Engineer: The target is small ribosomal subunit protein bS16 from Sandaracinaceae: MVKIRLARAGSKKRPFYHIVVTDKQNARDGRFIEQIGLYDPSKPDADARVDQDRMAYWVGVGAQVSPRVLKVSRAAAGAQAQA

The starting binder is a nanobody: QVKLQESGGGLVQPGESLTLSCAVSVRDFSIYVLGWYRQAPGKQREMVASIYTRGRTYYLDSVKGRFTVSRDNTKNTVKLQMNSLKPEDTAIYYCNAIRIYGGEIYHYWGQGTQVTVSS

Structure prediction before any mutation:
Amino acid sequence: MVKIRLARAGSKKRPFYHIVVTDKQNARDGRFIEQIGLYDPSKPDADARVDQDRMAYWVGVGAQVSPRVLKVSRAAAGAQAQA
Amino acid sequence: QVKLQESGGGLVQPGESLTLSCAVSVRDFSIYVLGWYRQAPGKQREMVASIYTRGRTYYLDSVKGRFTVSRDNTKNTVKLQMNSLKPEDTAIYYCNAIRIYGGEIYHYWGQGTQVTVSS
Repeated sequence: MVKIRLARAGSKKRPFYHIVVTDKQNARDGRFIEQIGLYDPSKPDADARVDQDRMAYWVGVGAQVSPRVLKVSRAAAGAQAQA
Repeated sequence: QVKLQESGGGLVQPGESLTLSCAVSVRDFSIYVLGWYRQAPGKQREMVASIYTRGRTYYLDSVKGRFTVSRDNTKNTVKLQMNSLKPEDTAIYYCNAIRIYGGEIYHYWGQGTQVTVSS
């Protein structure tokens, strides 16, 4: 099962996230199929980077998108629409 | 209400060509990722071709060089030109539209059009 989720990165004091496409078999190892974005919770959520075209591709082939990624995508999409 | 209507399917001989067309009734067509999927009897649905919002395309390896996807954002249509058709291309072909916006997933399918390539 393919999922799109946040993967924690950065330091313990300043965690930050990659938005990644994962297979459930590889999720325990921190492996991922593709990185499609970045999310820094210390910055405005609108600054998050989400590759909308890549996310749409994976959704089309059956990937499930976590609720947290959808929330981040909402903030990023608003900024991208203005840009 | 969103509708995707495929047309252009039919029965052809190996080596012949078909053009599939899909009319997509959405307000902001240009921000949808469009695609063509197919499903043969007893198989899982698979992506055949996808065309991104800025026009970049992706193809299933077995159709590269034979199939071409295109979009017309003024007519809200996506087309699949299928050349050099093989019996293995026989399937129901589905139009697909995906938009991820405002934290929402908009994912729509057409009803399908049959393509049959005789042996």

Where do they meet?

Analyst: Mainly on a target helix that presents charged D53 and R54, then M55, A56, Y57, V59 and G60. The binder's CDR3 also reaches target V65, L70 and A77. Numbering runs sequentially along each chain, with no antibody scheme. Every structure, gain, loss and tie here is computed rather than measured.

Engineer: Binder T53 in CDR2 packs and hydrogen-bonds with target D53, while G102 in CDR3 grazes target R74 and A77. Say we introduce T53->R + G102->H. Gain, loss, or no real change?

Analyst: A predicted loss, with no reliable pose to inspect. Losing threonine's hydrogen bond may matter, but either mutation could be responsible.

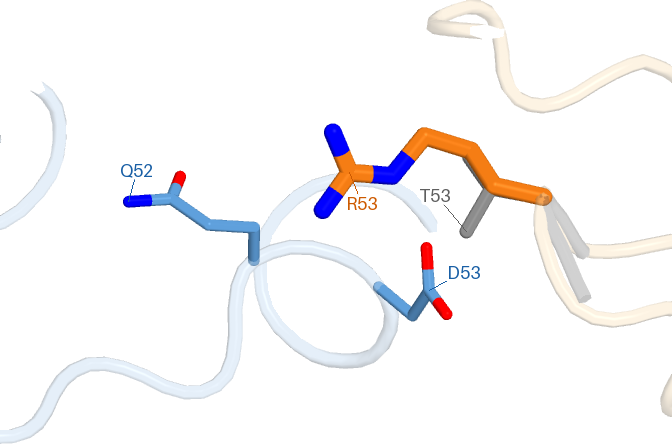
Binder T53->R overlaid on the earlier pose near target Q52 and D53, with the old side chain gray, the new one orange and target residues blue. Here and below, any dashes link polar atoms that lie close in one sampled model; the text follows the consensus of the predictions, so the two can differ.

Engineer: How would G102->W alone, at that glycine skimming target R74 and A77, change engagement?

Analyst: It weakens predicted engagement. The mutant cannot be placed with confidence, so the cause is unclear.

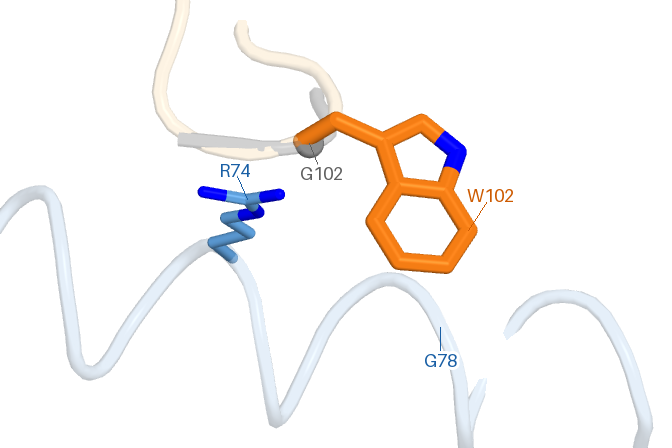
Binder G102->W beside target R74 and G78.

Engineer: Binder T53 bonds to target D53, and binder H107 rests on target V59. How would you characterise the impact of T53->K + H107->L on the bound state?

Analyst: It is predicted to be destabilised, with no dependable pose. A long cation may be a poor substitute for threonine even beside an aspartate, though its effect is not isolated. The start remains the running best.

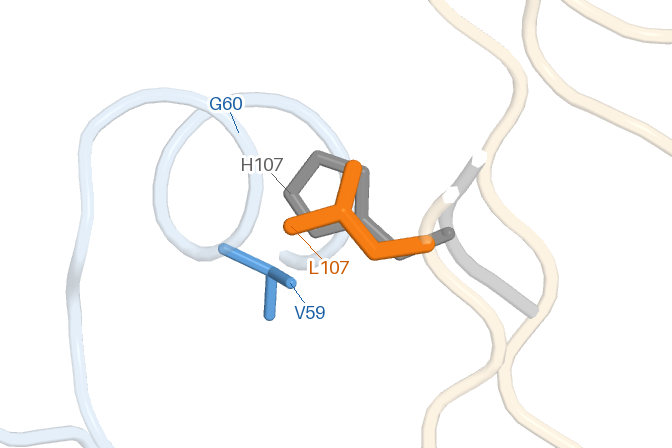
Binder H107->L beside target V59 and G60.

Engineer: Binder Y52 in CDR2 lies against target D53, R54 and Y57, and hydrogen-bonds to that arginine. Is the Y52->N mutant a stronger binder than the running best?

Analyst: Yes, far stronger by prediction, and it becomes the running best. Asparagine touches only target D53, but binder T53 adds a backbone hydrogen bond to that aspartate, and binder M47 reaches target V61. The smaller side chain probably lets its neighbours settle against the helix.

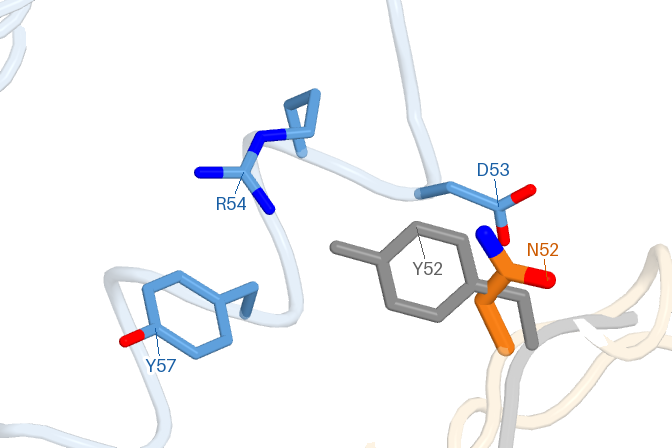
Binder Y52->N with target D53, R54 and Y57.

Engineer: Binder N52 now touches target D53, and I100 in CDR3 sits on target M55 and A56. Is N52->Y + I100->L bad news for binding?

Analyst: Yes, predicted binding suffers greatly, and no trustworthy pose emerges. Restoring tyrosine presumably undoes the previous gain, while leucine's share is unknown.

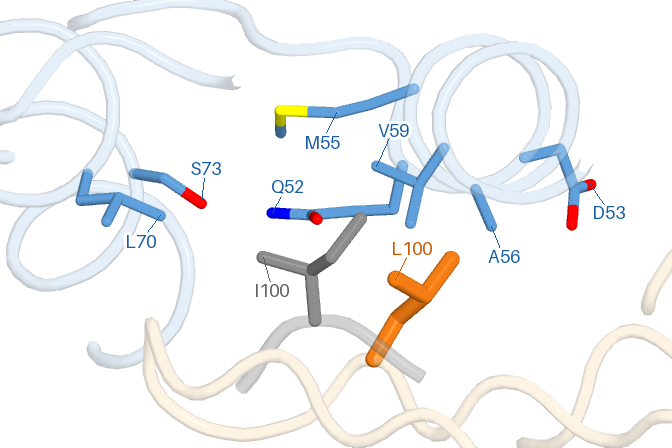
Binder I100->L overlaid on the earlier pose, with target residues including M55, A56 and V59.

Engineer: Binder T53 holds target D53 through both backbone and side chain, and binder Y58 leans on target Y57. Say we make T53->W + Y58->R. Gain, loss, or no real change?

Analyst: A large computed loss, leaving the placement uncertain. Tryptophan may crowd a spot suited to a small hydroxyl, and arginine may sacrifice aromatic packing.

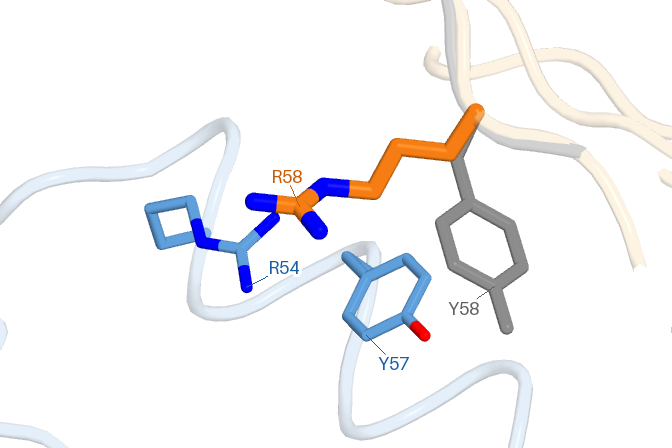
Binder Y58->R overlaid on the earlier pose near target R54 and Y57.

Engineer: Binder R56 in CDR2 has no persistent target contact, and H107 now only brushes target V59 and G60. How would R56->K + H107->Q change engagement?

Analyst: It strengthens modelled engagement, and both mutations carry forward. Their own contacts stay the same, but packing appears between binder S50 and target Y57, binder R54 and target D53, and binder I105 and target V59. The benefit looks indirect and cannot be assigned to either mutation.

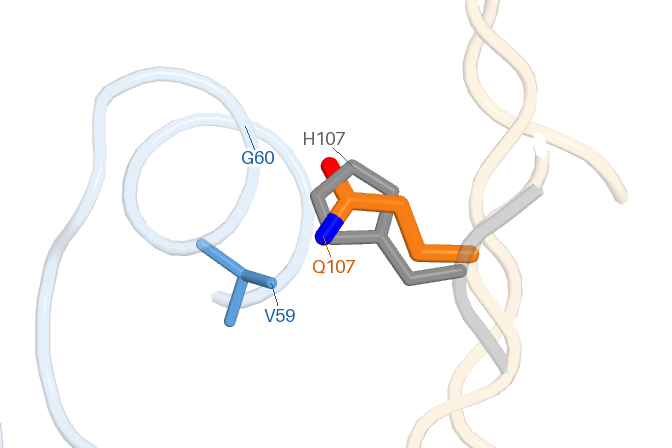
Binder H107->Q beside target V59 and G60.

Engineer: Binder N52 rests against target D53. What does N52->H do to the bound state?

Analyst: It is strongly destabilised in the prediction. Histidine still touches target D53, but that aspartate loses its bond to the binder's T53 backbone and its packing with binder R54. The same arginine also loses a salt bridge to target D51. As with tyrosine, a ring here seems to keep CDR2 from seating closely.

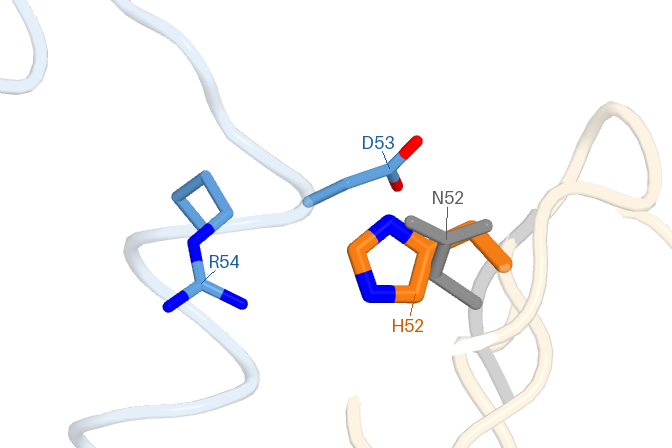
Binder N52->H beside target D53 and R54.

Engineer: Binder G102 and G103 both lightly touch target R74, and G103 also skims target L70. Is G102->N + G103->S stronger than the running best?

Analyst: No, it is predicted to be far weaker, without a credible pose. One or both side chains might disturb the CDR3 turn, but there are no contacts to confirm that.

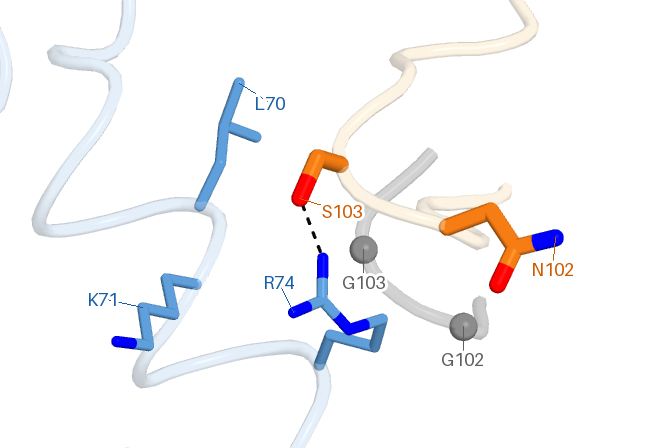
Binder G102->N + G103->S near target L70, K71 and R74.

Engineer: Binder I31 in CDR1 makes no lasting target contact, and G102 just grazes target R74. Is I31->K + G102->W bad news?

Analyst: No, good news: predicted binding rises, and both join the running best. Binder W102 makes a backbone hydrogen bond with target R74 and covers target A77, G78 and A81, small residues that plausibly leave room for a broad ring. Tryptophan alone hurts the starting design, so its value may depend on the intervening mutations or on binder K31, which itself has no steady contact.

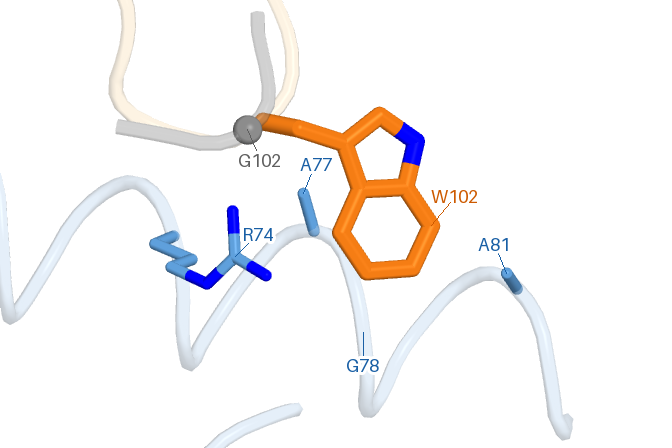
Binder G102->W with target R74, A77, G78 and A81.

Engineer: In CDR2, S50 and Y58 both touch target Y57, and Y58 also packs and hydrogen-bonds with target R54. Say we introduce S50->Y + Y58->H. Gain, loss, or no real change?

Analyst: A large predicted loss. Binder Y50 bonds to target R54 and meets target Y57, but binder H58 disengages, and binder T53 loses its backbone bond to target D53. The added bulk may displace the loop.

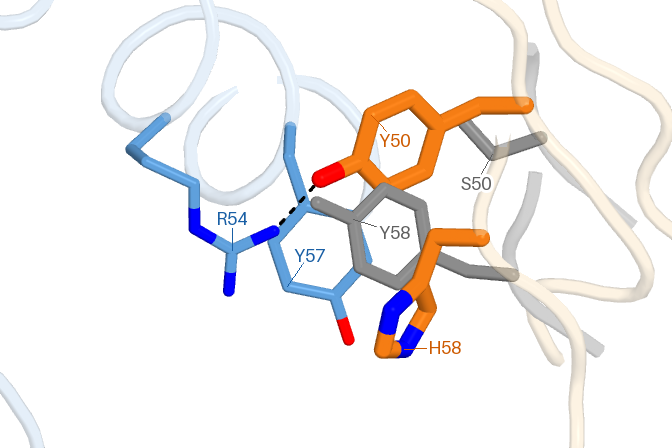
Binder S50->Y + Y58->H beside target R54 and Y57.

Engineer: How would Y58->E alone, replacing that tyrosine against target R54 and Y57, change engagement?

Analyst: It leaves predicted engagement about unchanged, so the running best keeps tyrosine. Glutamate forms a salt bridge with target R54, and packs and hydrogen-bonds with target Y57. Charge pairing apparently compensates for the missing ring.

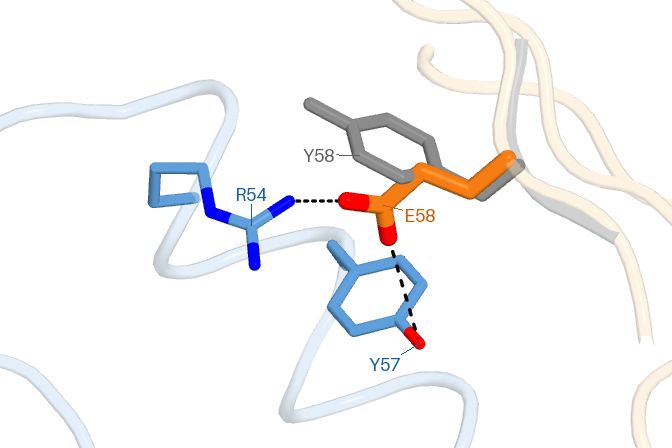
Binder Y58->E beside target R54 and Y57.

Engineer: Binder V33 in CDR1 contacts target D53 and A56, while binder I100 contacts target M55 and A56. How does V33->I + I100->L affect the bound state?

Analyst: The modelled complex is greatly destabilised. Binder I33 keeps only target A56, and L100 now meets target Q52 and M55. Binder N52 and Y58 gain hydrogen bonds to target D53, but framework Y37 loses its bond to the target's G60 backbone. Binder M47 and S50 also leave target V61 and Y57, respectively. Small changes of shape seem to shift the whole interface.

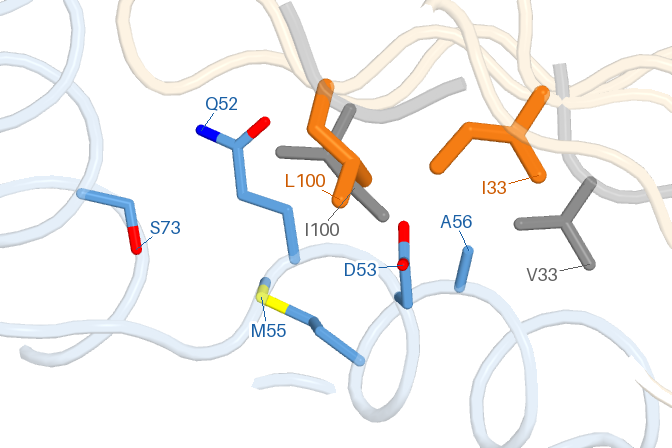
Binder V33->I + I100->L near target Q52, D53, M55 and A56.

Engineer: Binder I100 sits on target M55 and A56, and W102 bonds to target R74 while covering A77, G78 and A81. Is I100->L + W102->D stronger than the running best?

Analyst: No, far weaker by prediction. Leucine keeps both partners and aspartate forms a salt bridge with target R74, but the ring's packing disappears. Target D53 loses binder V33 and the T53 backbone bond, and target Y57 loses binder S50. One charge pair probably cannot repay all that, though the two mutations' shares are unknown.

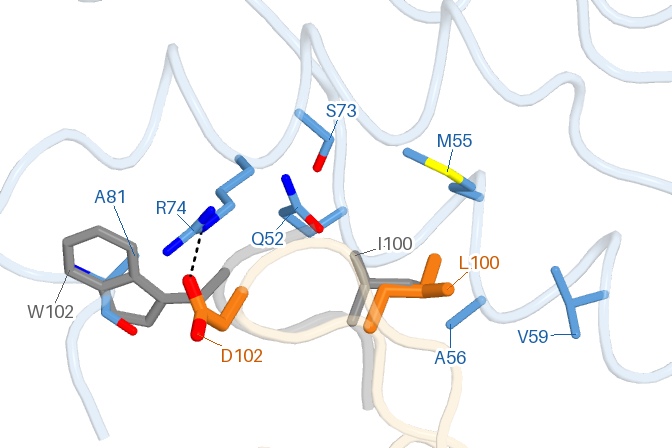
Binder I100->L + W102->D with target residues including M55, A56, R74 and A81.

Engineer: In CDR3, I98 presses on target A56 and V59, and I100 on target M55 and A56. Is I98->Q + I100->V bad news?

Analyst: Yes, expected binding falls sharply, and the pose is unresolved. A polar amide and a shorter side chain probably cover this hydrophobic patch poorly.

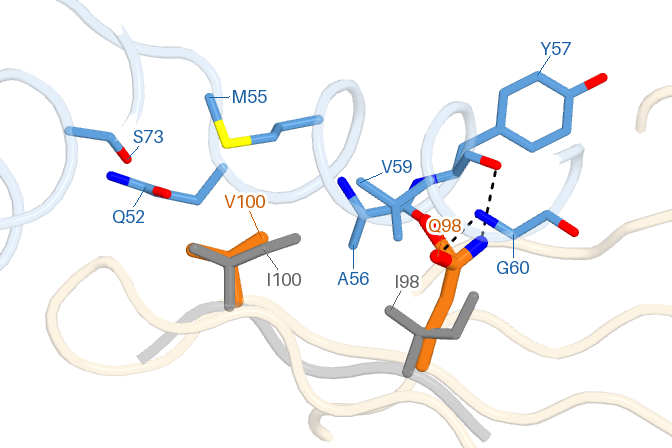
Binder I98->Q + I100->V with target residues including M55, A56 and V59.

Engineer: Binder N52 touches target D53, and binder R54 now forms a salt bridge with it. Say we make N52->S + R54->Y. Gain, loss, or no real change?

Analyst: No real change is predicted, so neither is kept. Both new residues pack against target D53. Serine fits the apparent preference for a small residue at binder position 52, and the salt bridge seems dispensable in this pairing.

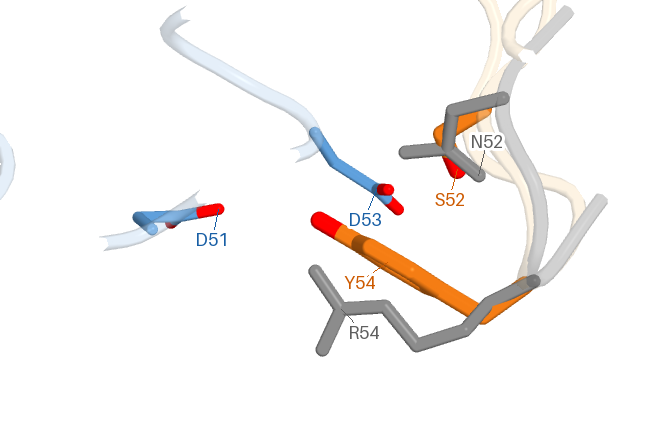
Binder N52->S + R54->Y near target D51 and D53.

Engineer: Which design comes out best overall?

Analyst: The one carrying I31->K + Y52->N + R56->K + G102->W + H107->Q, with a confidently modelled interface and far better predicted binding than the start: QVKLQESGGGLVQPGESLTLSCAVSVRDFSKYVLGWYRQAPGKQREMVASINTRGKTYYLDSVKGRFTVSRDNTKNTVKLQMNSLKPEDTAIYYCNAIRIYWGEIYQYWGQGTQVTVSS

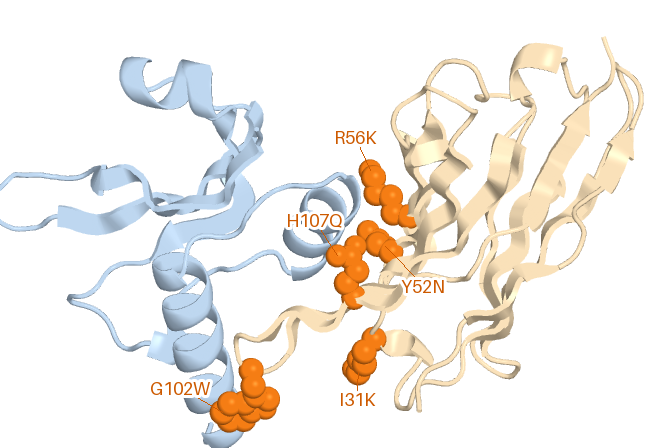
The whole final complex, with the target pale blue, the binder pale orange and side chains that differ from the start as orange spheres.

Engineer: So what does this target want from a binder?

Analyst: The predictions favor a CDR2 seated closely on target D53, with a small polar residue at binder position 52 and threonine at 53 supplying hydrogen bonds. At binder position 58, either tyrosine or glutamate can engage target R54 and Y57.

They also favor keeping the hydrophobic fit of binder V33, I98, I100 and I105 around target M55, A56 and V59, with framework Y37 and M47 against target G60, V61 and Y57. Tryptophan at binder position 102 suits target A77, G78 and A81, at least alongside the other retained mutations.

In the binder, they argue against rings at 52 and, less certainly because those mutations come in pairs, against bulky residues at 50 or 53 and replacing I100. A new hydrogen bond or salt bridge is not expected to help if it unseats the contacts around it.